A nanobody against a DNA starvation/stationary phase protection protein

This site sets a mixed chemical problem: hydrophobic side chains lie among glutamates and a lysine, across helices and an adjoining loop. A binder has to cover the greasy parts without stranding the charges. The target is a DNA starvation/stationary phase protection protein from the Terrabacteria group, and the binder is a 113-residue nanobody. Nothing here is measured; every structure and every effect on binding is a model's prediction.

Target sequence: MLESKLNNLLSDYVVLSHKTQNFHWYVKGTGFFAAHAALETLYDQTFDTIDEIAEQILMVGGKPVASLAEFAKLASIEEAPAQYIEPIEAYGILKADYEKVLAEVKDVKAAAEEAGVDLIAGAMDELIASLSKSVWMLSQSLL

Starting nanobody: DVQLQASGGGSVQAGGSLRLSCVASQNITKFVILGWYRQVPGSQRERVALIVDDLLIYAGSVEGRFTISRDNAKNSIYLQMNNLKPEDSAVYYCRAIGPGWYWGQGTQVTVSS

Computed backbone of the complex, before any changes:
Amino acid sequence: MLESKLNNLLSDYVVLSHKTQNFHWYVKGTGFFAAHAALETLYDQTFDTIDEIAEQILMVGGKPVASLAEFAKLASIEEAPAQYIEPIEAYGILKADYEKVLAEVKDVKAAAEEAGVDLIAGAMDELIASLSKSVWMLSQSLL
Amino acid sequence: DVQLQASGGGSVQAGGSLRLSCVASQNITKFVILGWYRQVPGSQRERVALIVDDLLIYAGSVEGRFTISRDNAKNSIYLQMNNLKPEDSAVYYCRAIGPGWYWGQGTQVTVSS
Repeated sequence: MLESKLNNLLSDYVVLSHKTQNFHWYVKGTGFFAAHAALETLYDQTFDTIDEIAEQILMVGGKPVASLAEFAKLASIEEAPAQYIEPIEAYGILKADYEKVLAEVKDVKAAAEEAGVDLIAGAMDELIASLSKSVWMLSQSLL
Repeated sequence: DVQLQASGGGSVQAGGSLRLSCVASQNITKFVILGWYRQVPGSQRERVALIVDDLLIYAGSVEGRFTISRDNAKNSIYLQMNNLKPEDSAVYYCRAIGPGWYWGQGTQVTVSS
């Protein structure tokens, strides 16, 4: 069902956004300055996307979930603990998370196309492009 | 909770080899990152080798000499250490990151000149 898939995606973006901010706070060691900046950029991008997804749910007559408890319940992205982390560990975790969200966005797109909801299918295309670029950049950071 | 038990440390002469093992109490296929770190007293732990999904990543100081591997059936991670140098002497710790972040207890490696 398209609305439930959109709320799962919204919840994953909320958790991913905060997780990236957690890494921004706790990253340490070699490459700190570059990682601190890169993690902030990724956090800002994912945070901005939360609002876009929630508004898209509203625009198609759905009801976005809106409490932190419900986001944590629905999300498949695992939170990170409050622990120091090296940049390469953070990039590895985020690459896996971004790949998971990318697959989820493609699944949402397929459901939107089947339901004939052009607004959502178009929005998912934009997320696919953004997430694919981020996955590529994260992959390059691990080589 | 996941427990990681490292073993295989010991004393060797420079140029020698050791193989470290780390056995997890649960299925290791759930972890995004598996790896080995080392620590010399008075220093921070430093990365030695990681498995990130299918990617193998080595510290420059050990590349070509150390090989990290995994055996999912045995829930085990290995570090084959060849051509050991005195500067490789440290306590080696295994690491697992995924649903939960875990460190193993260390195993001492001592390389004499």

Numbering runs sequentially along each chain, not by an antibody scheme. At the start, the binder's Tyr37 and Arg95 make a hydrogen bond and a salt bridge, respectively, to target Glu89, with binder Ile33 and Ile97 alongside. Its CDR2 lies over target Ile88, Gly92 and Leu142, and its CDR3 reaches the target loop around Pro81. Each variant is built on the parent sequence, the best design so far, and compared with it.

By the model's reckoning, V32Y/I33R/W101F is a far weaker binder than the parent sequence. In the parent, CDR1 residues Val32 and Ile33 rest against target Ala96 and Glu89, while Trp101 of CDR3 spans target Phe23, Ala80, Pro81, Gln83, Ile85 and Ile93. The variant has no reliable placement. The enlarged CDR1 side chains may crowd the helix, but that is only an inference.

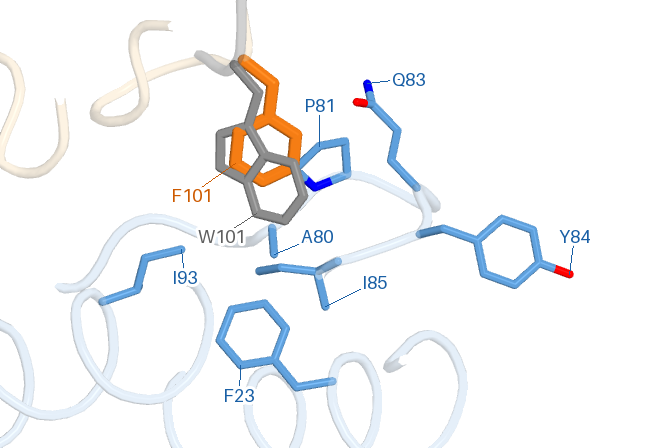
W101F near target Phe23, Pro81 and Ile85, with the variant laid onto the earlier pose; the old side chain is gray, the new one orange and target residues blue. Dashes in these pictures mark polar contacts in a single prediction; only those that persist from model to model count as bonds in the text.

Flag on I33G/I57L/R95K: a large predicted affinity loss. The edits remove a side chain beside target Glu89, shorten its salt-bridge partner, and reshape the CDR2 residue covering target Ile88 and Leu142. The model cannot settle on a pose, so the damage cannot be apportioned.

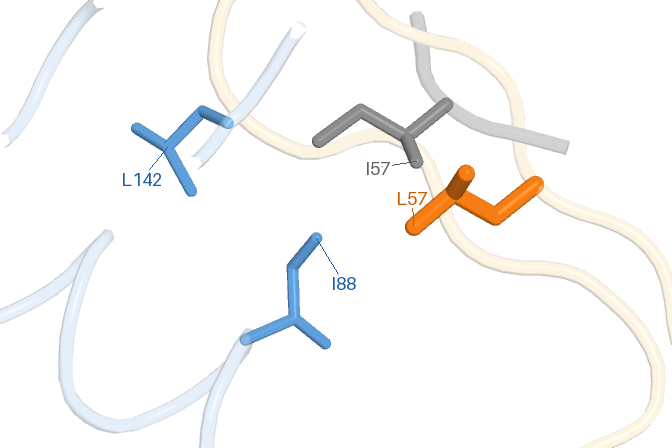
I57L with target Ile88 and Leu142.

The short version for V32I/I33L/L55I: likely worse binding. Binder Ile32 adds target Ile93 to its Ala96 contact, and Leu33 stays against target Glu89. In CDR2, residue 55 leaves target Leu142 and Leu143 for Lys95. Meanwhile binder Ile97 loses target Glu89, and Trp101 loses target Ile93. The altered CDR1 may gain its contact at CDR3's expense.

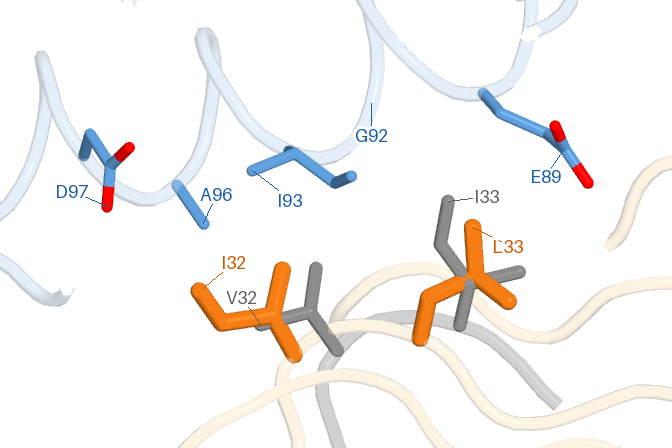
V32I and I33L with target Glu89, Gly92, Ile93 and Ala96.

Entry note: L55I/P99S/W101F is predicted to bind more tightly than the parent sequence. In CDR3, Ser99 meets target Glu78, where proline had no lasting contact. The smaller Phe101 gives up target Phe23 and Ala80 but keeps Pro81, Gln83, Ile85 and Ile93. Binder Ile55 only grazes target Lys95 and Leu142. Replacing proline may let CDR3 settle better, though no edit is isolated. All three enter the parent sequence.

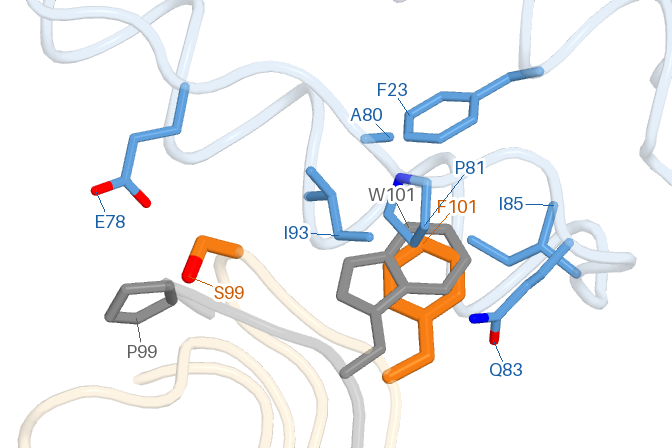
W101F and P99S with target Phe23, Glu78, Pro81 and Ile85.

With I33V/R95L/F101L included, the binder is expected to fall far short of the parent sequence. Leu95 cannot form the salt bridge to target Glu89, and the pose shifts. Binder Leu101 moves from the target loop to Glu89, and Val33 only brushes target Gly92 and Leu142. Binder Tyr37 loses its hydrogen bond and Arg47 its contact with target Ile88. New CDR2 contacts, including a salt bridge from binder Asp53 to target Lys95, apparently do not compensate.

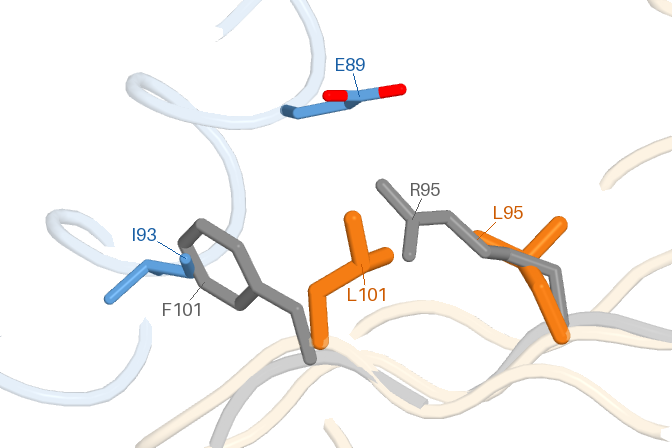
F101L and R95L with target Glu89 and Ile93, the old binder laid onto the new pose.

The model rates I33T/D53T/F101L a much weaker binder than the parent sequence. D53T removes a negative charge near target Glu99, which should help in principle. However, I33T puts a polar group in a hydrophobic position beside target Glu89 and Gly92, and F101L takes the ring away from the target loop. No dependable pose emerges to separate these effects.

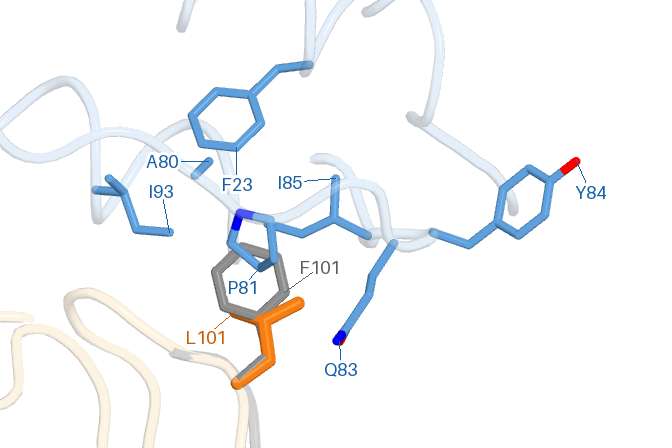
F101L with target Phe23, Pro81, Gln83 and Ile85.

Flag on S99M/F101Y: probably no change in predicted affinity. Binder Met99 meets target Glu78 as serine did. Tyr101 keeps target Pro81, Gln83 and Ile85, though not Ile93. Both positions seem to allow some latitude, and the parent sequence stays as it is.

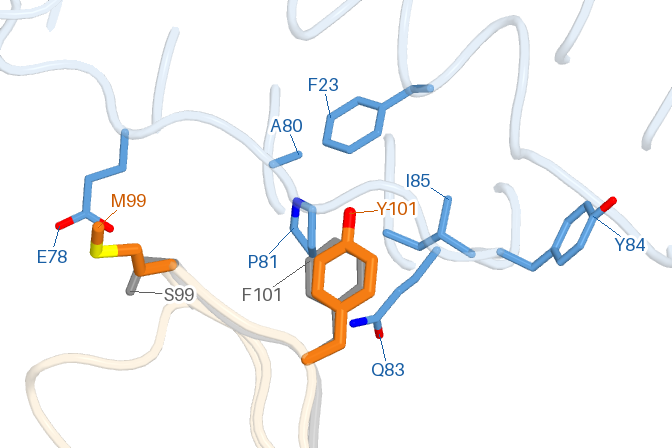
F101Y and S99M with target Glu78, Pro81, Gln83 and Ile85.

The short version for D53Q/F101Y: likely better binding. In CDR2, Asp53 held its negative charge close to target Glu99. Neutral, longer Gln53 hydrogen-bonds to both target Lys95 and Glu99 and lies against Ala96. An amide can donate and accept hydrogen bonds, which suits these oppositely charged neighbours. Binder Tyr101 behaves as in the previous, neutral variant, so D53Q is the likelier source of the gain. Both edits are carried forward.

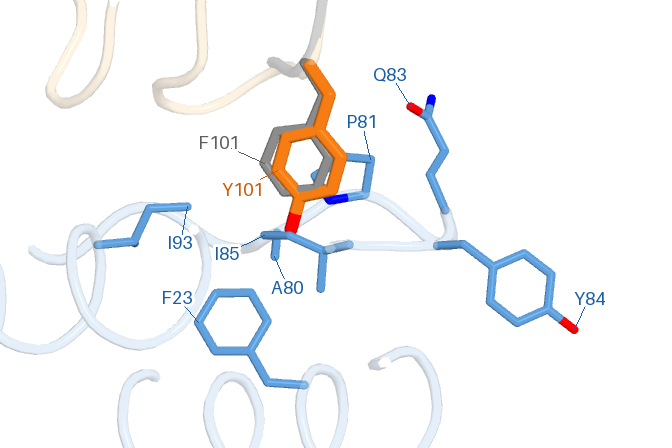
F101Y with target Pro81, Gln83, Ile85 and Ile93.

Entry note: L50F/I97H/S99Y is predicted to bind far less tightly than the parent sequence. Rings replace binder Leu50, at the edge of target Ile88; Ile97, against target Glu89 and Ile93; and Ser99, beside target Glu78. The model finds no trustworthy arrangement. Crowding is plausible, as is a poor match between polar histidine and target Ile93.

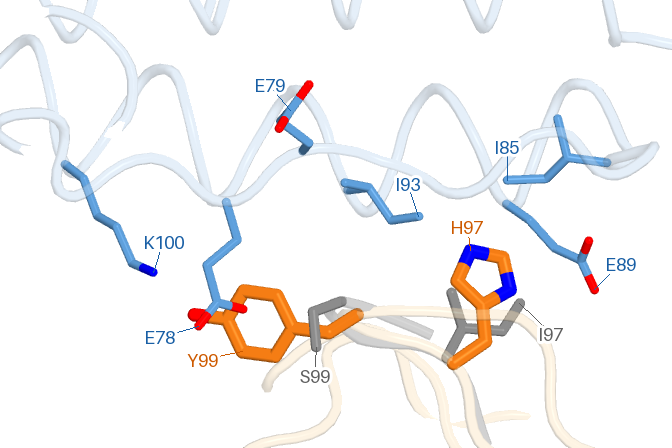
S99Y and I97H with target Glu78, Glu89 and Ile93, the variant laid onto the earlier pose.

With I33V/I97V/G100E included, the binder is expected to outbind the parent sequence. Binder Val33 still meets target Glu89, and Val97 still meets Glu89 and Ile93, each with one carbon fewer. Glu100 in CDR3 skims target Pro81 just as glycine did. These unchanged contacts do not explain the gain. All three edits join the parent sequence.

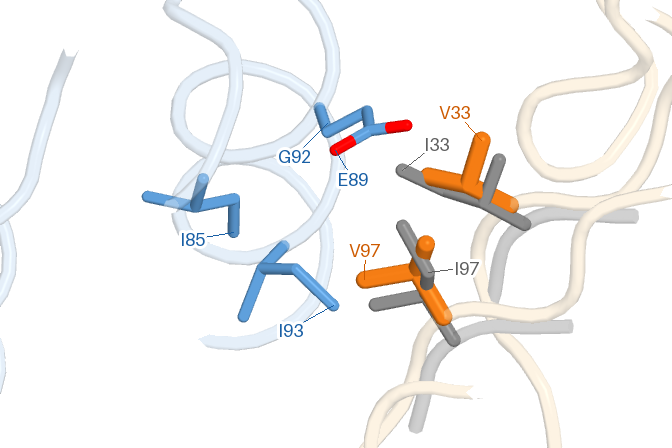
I97V and I33V with target Ile85, Glu89, Gly92 and Ile93.

By the model's reckoning, G98F/Y101W is a far weaker binder than the parent sequence. Trp101 regains the broad footprint it had at the start, but Phe98 finds no stable partner where glycine lightly touched target Ile93. Binder Val32, Arg47 and Gln53 lose their contacts with target Ile93, Ile88 and Ala96, respectively. Extra bulk in CDR3, or the loss of glycine's flexibility, may unseat the rest of the interface.

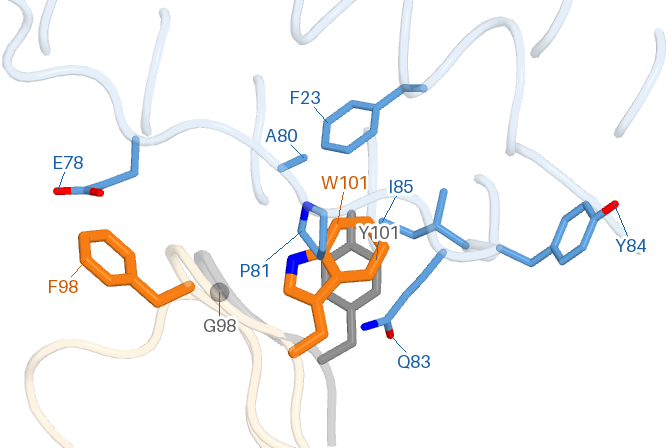
Y101W and G98F with target Phe23, Glu78, Pro81 and Ile85.

Flag on S99A/E100Q/Y101F: little or no change in predicted affinity. Each new CDR3 residue keeps its predecessor's contacts with the target loop, and binder Val52 picks up target Leu142. This suggests that the hydroxyls at binder positions 99 and 101 and the charge at 100 are dispensable. The parent sequence is retained.

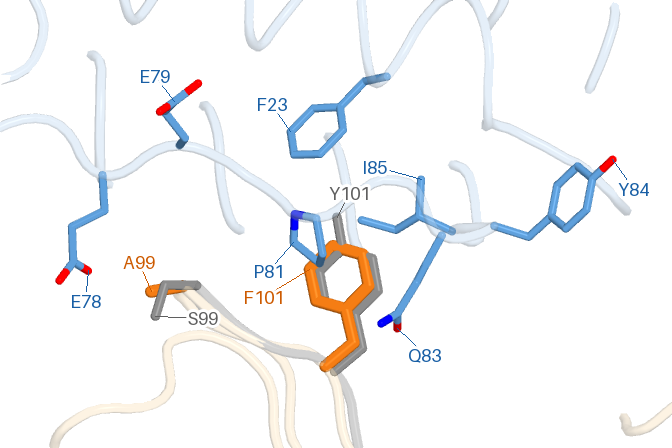
Y101F and S99A with target Glu78, Pro81, Gln83 and Ile85.

The short version for R95I/G98S/S99Y: likely much worse binding. Isoleucine cannot pair with target Glu89, serine restricts the CDR3 backbone near target Ile93, and tyrosine adds bulk by target Glu78. The pose is left unresolved. The missing salt bridge is a natural suspect, but positions 98 and 99 have also featured in large losses.

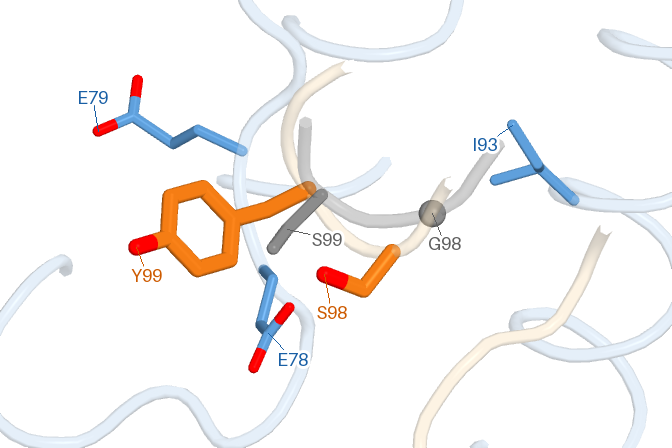
S99Y and G98S with target Glu78, Glu79 and Ile93.

Entry note: L50W/Q53N/Y101V is predicted to bind far less tightly than the parent sequence. Tryptophan adds bulk near target Ile88, asparagine may be too short to link target Lys95 and Glu99, and valine offers little surface to the target loop. Without a credible pose, each explanation remains a guess.

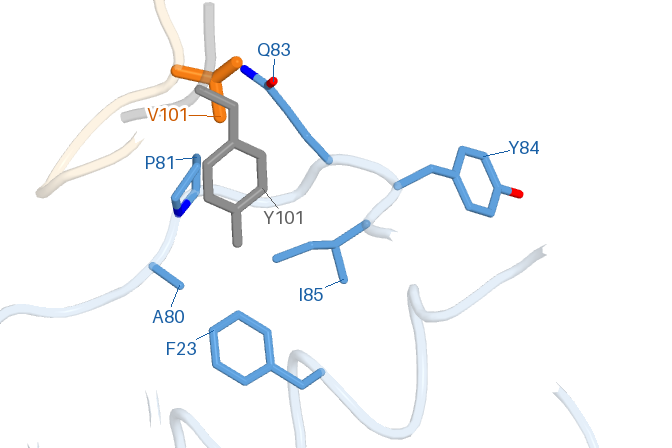
Y101V with target Phe23, Pro81, Gln83 and Ile85.

With R95L/Y101I included, the binder is expected to underperform the parent sequence badly. It gives up both the charge facing target Glu89 and the ring against target Pro81, Gln83 and Ile85, and the model cannot place it with confidence. Aliphatic side chains appear unable to take over both jobs.

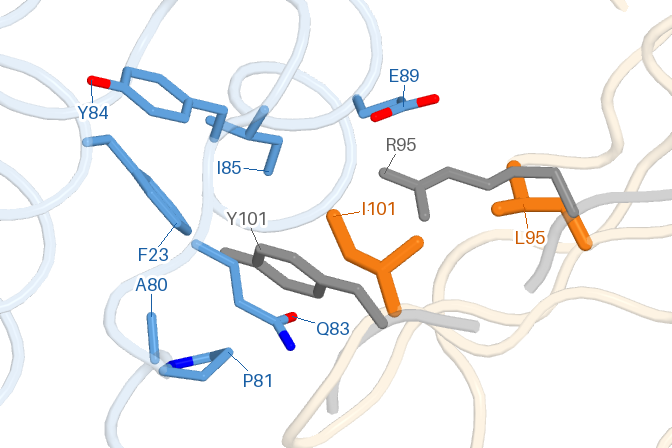
Y101I and R95L with target Pro81, Ile85 and Glu89.

In the model, I57F/R95K is a far weaker binder than the parent sequence. Yet binder Phe57 still covers target Ile88 and Leu142, and Lys95 keeps the salt bridge to target Glu89. Binder Val97 loses Glu89, while new contacts appear, including a salt bridge from binder Arg47 to target Glu86. The contacts do not account for so large a drop. Arginine's flat, multi-donor head may matter beyond its charge, or Phe57 may fit poorly.

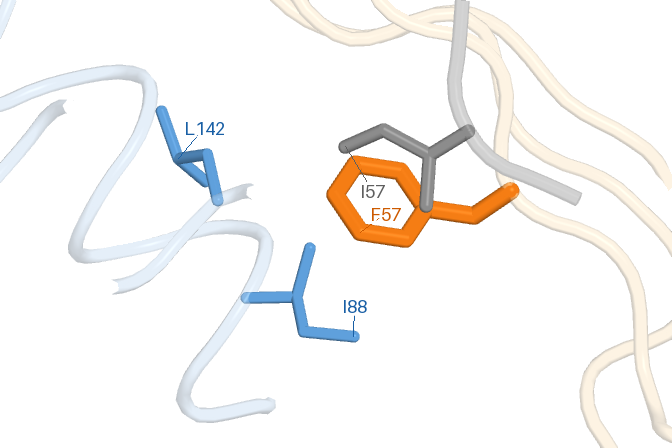
I57F with target Ile88 and Leu142.

Flag on V33L/L50P/Y101F: a large predicted affinity loss, with no convincing pose. Phe101 has been tolerated before, which points toward the other edits. Leucine is bulkier than valine beside target Glu89, and proline at binder position 50 could distort the strand that supports CDR2, even though Leu50 scarcely reaches target Ile88.

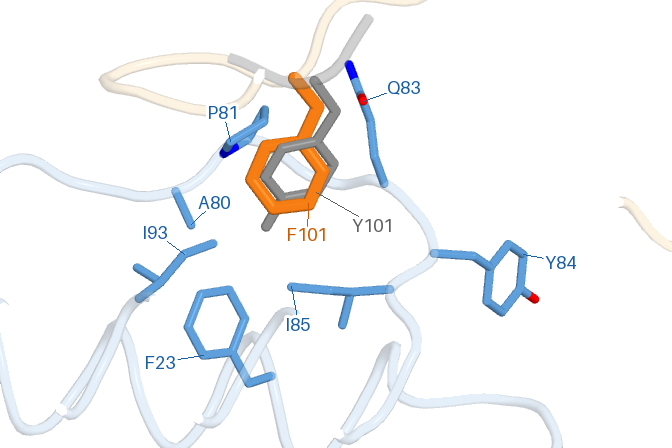
Y101F with target Pro81, Gln83, Ile85 and Ile93.

The short version for Q53E/V97I/Y101F: likely worse binding. Binder Glu53 gains a salt bridge to target Lys95 and keeps Ala96, but it brings a negative charge back beside target Glu99. Binder Ile97 and Phe101 keep the contacts of the residues they replace. Renewed repulsion is a reasonable inference, although V97I also reverses part of an earlier gain.

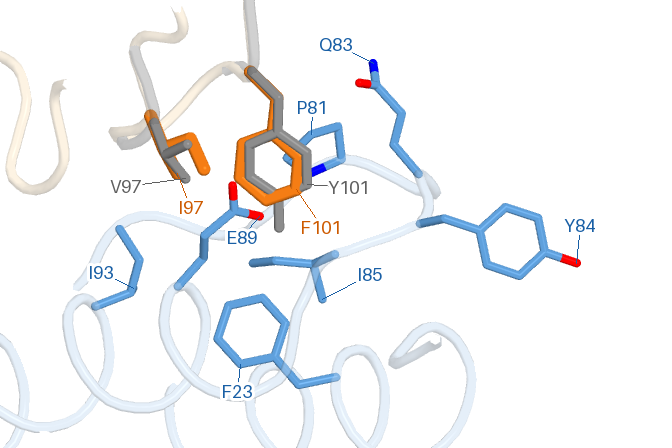
Y101F and V97I with target Pro81, Ile85, Glu89 and Ile93.

The best design carries I33V/D53Q/L55I/I97V/P99S/G100E/W101Y. It is predicted to bind far better than the start, and its interface is modelled with confidence.

Final nanobody: DVQLQASGGGSVQAGGSLRLSCVASQNITKFVVLGWYRQVPGSQRERVALIVQDILIYAGSVEGRFTISRDNAKNSIYLQMNNLKPEDSAVYYCRAVGSEYYWGQGTQVTVSS

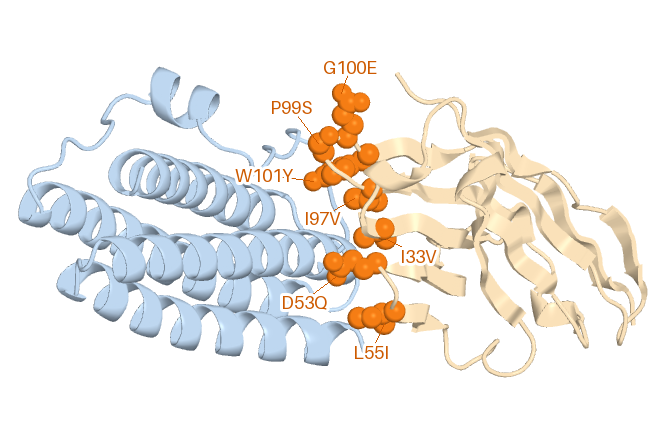
The whole final complex, with the target pale blue, the binder pale orange and side chains that differ from the start as orange spheres.

The predictions favor an interface built around target Glu89, with binder Arg95 supplying a salt bridge, Tyr37 a hydrogen bond, and compact valines at 33 and 97 alongside. Every variant that replaces Arg95 fares far worse, even with lysine, though each carries other edits too. Between target Lys95 and Glu99, the preferred partner is a long, neutral amide, glutamine at binder position 53.

Against target Pro81, Gln83 and Ile85, the predictions favor an aromatic ring at binder position 101, with tyrosine and phenylalanine about equal. Serine, alanine or methionine at 99 serves beside target Glu78. Aliphatic side chains at binder positions 32, 52, 55 and 57, together with Arg47, cover target Ile88, Gly92, Ile93, Ala96 and Leu142.

On this evidence, all from combined edits, the changes to avoid are losing Arg95, an acid at 53, an aliphatic residue at 101, tyrosine at 99, anything larger than valine at 33, and replacing Leu50 or Gly98.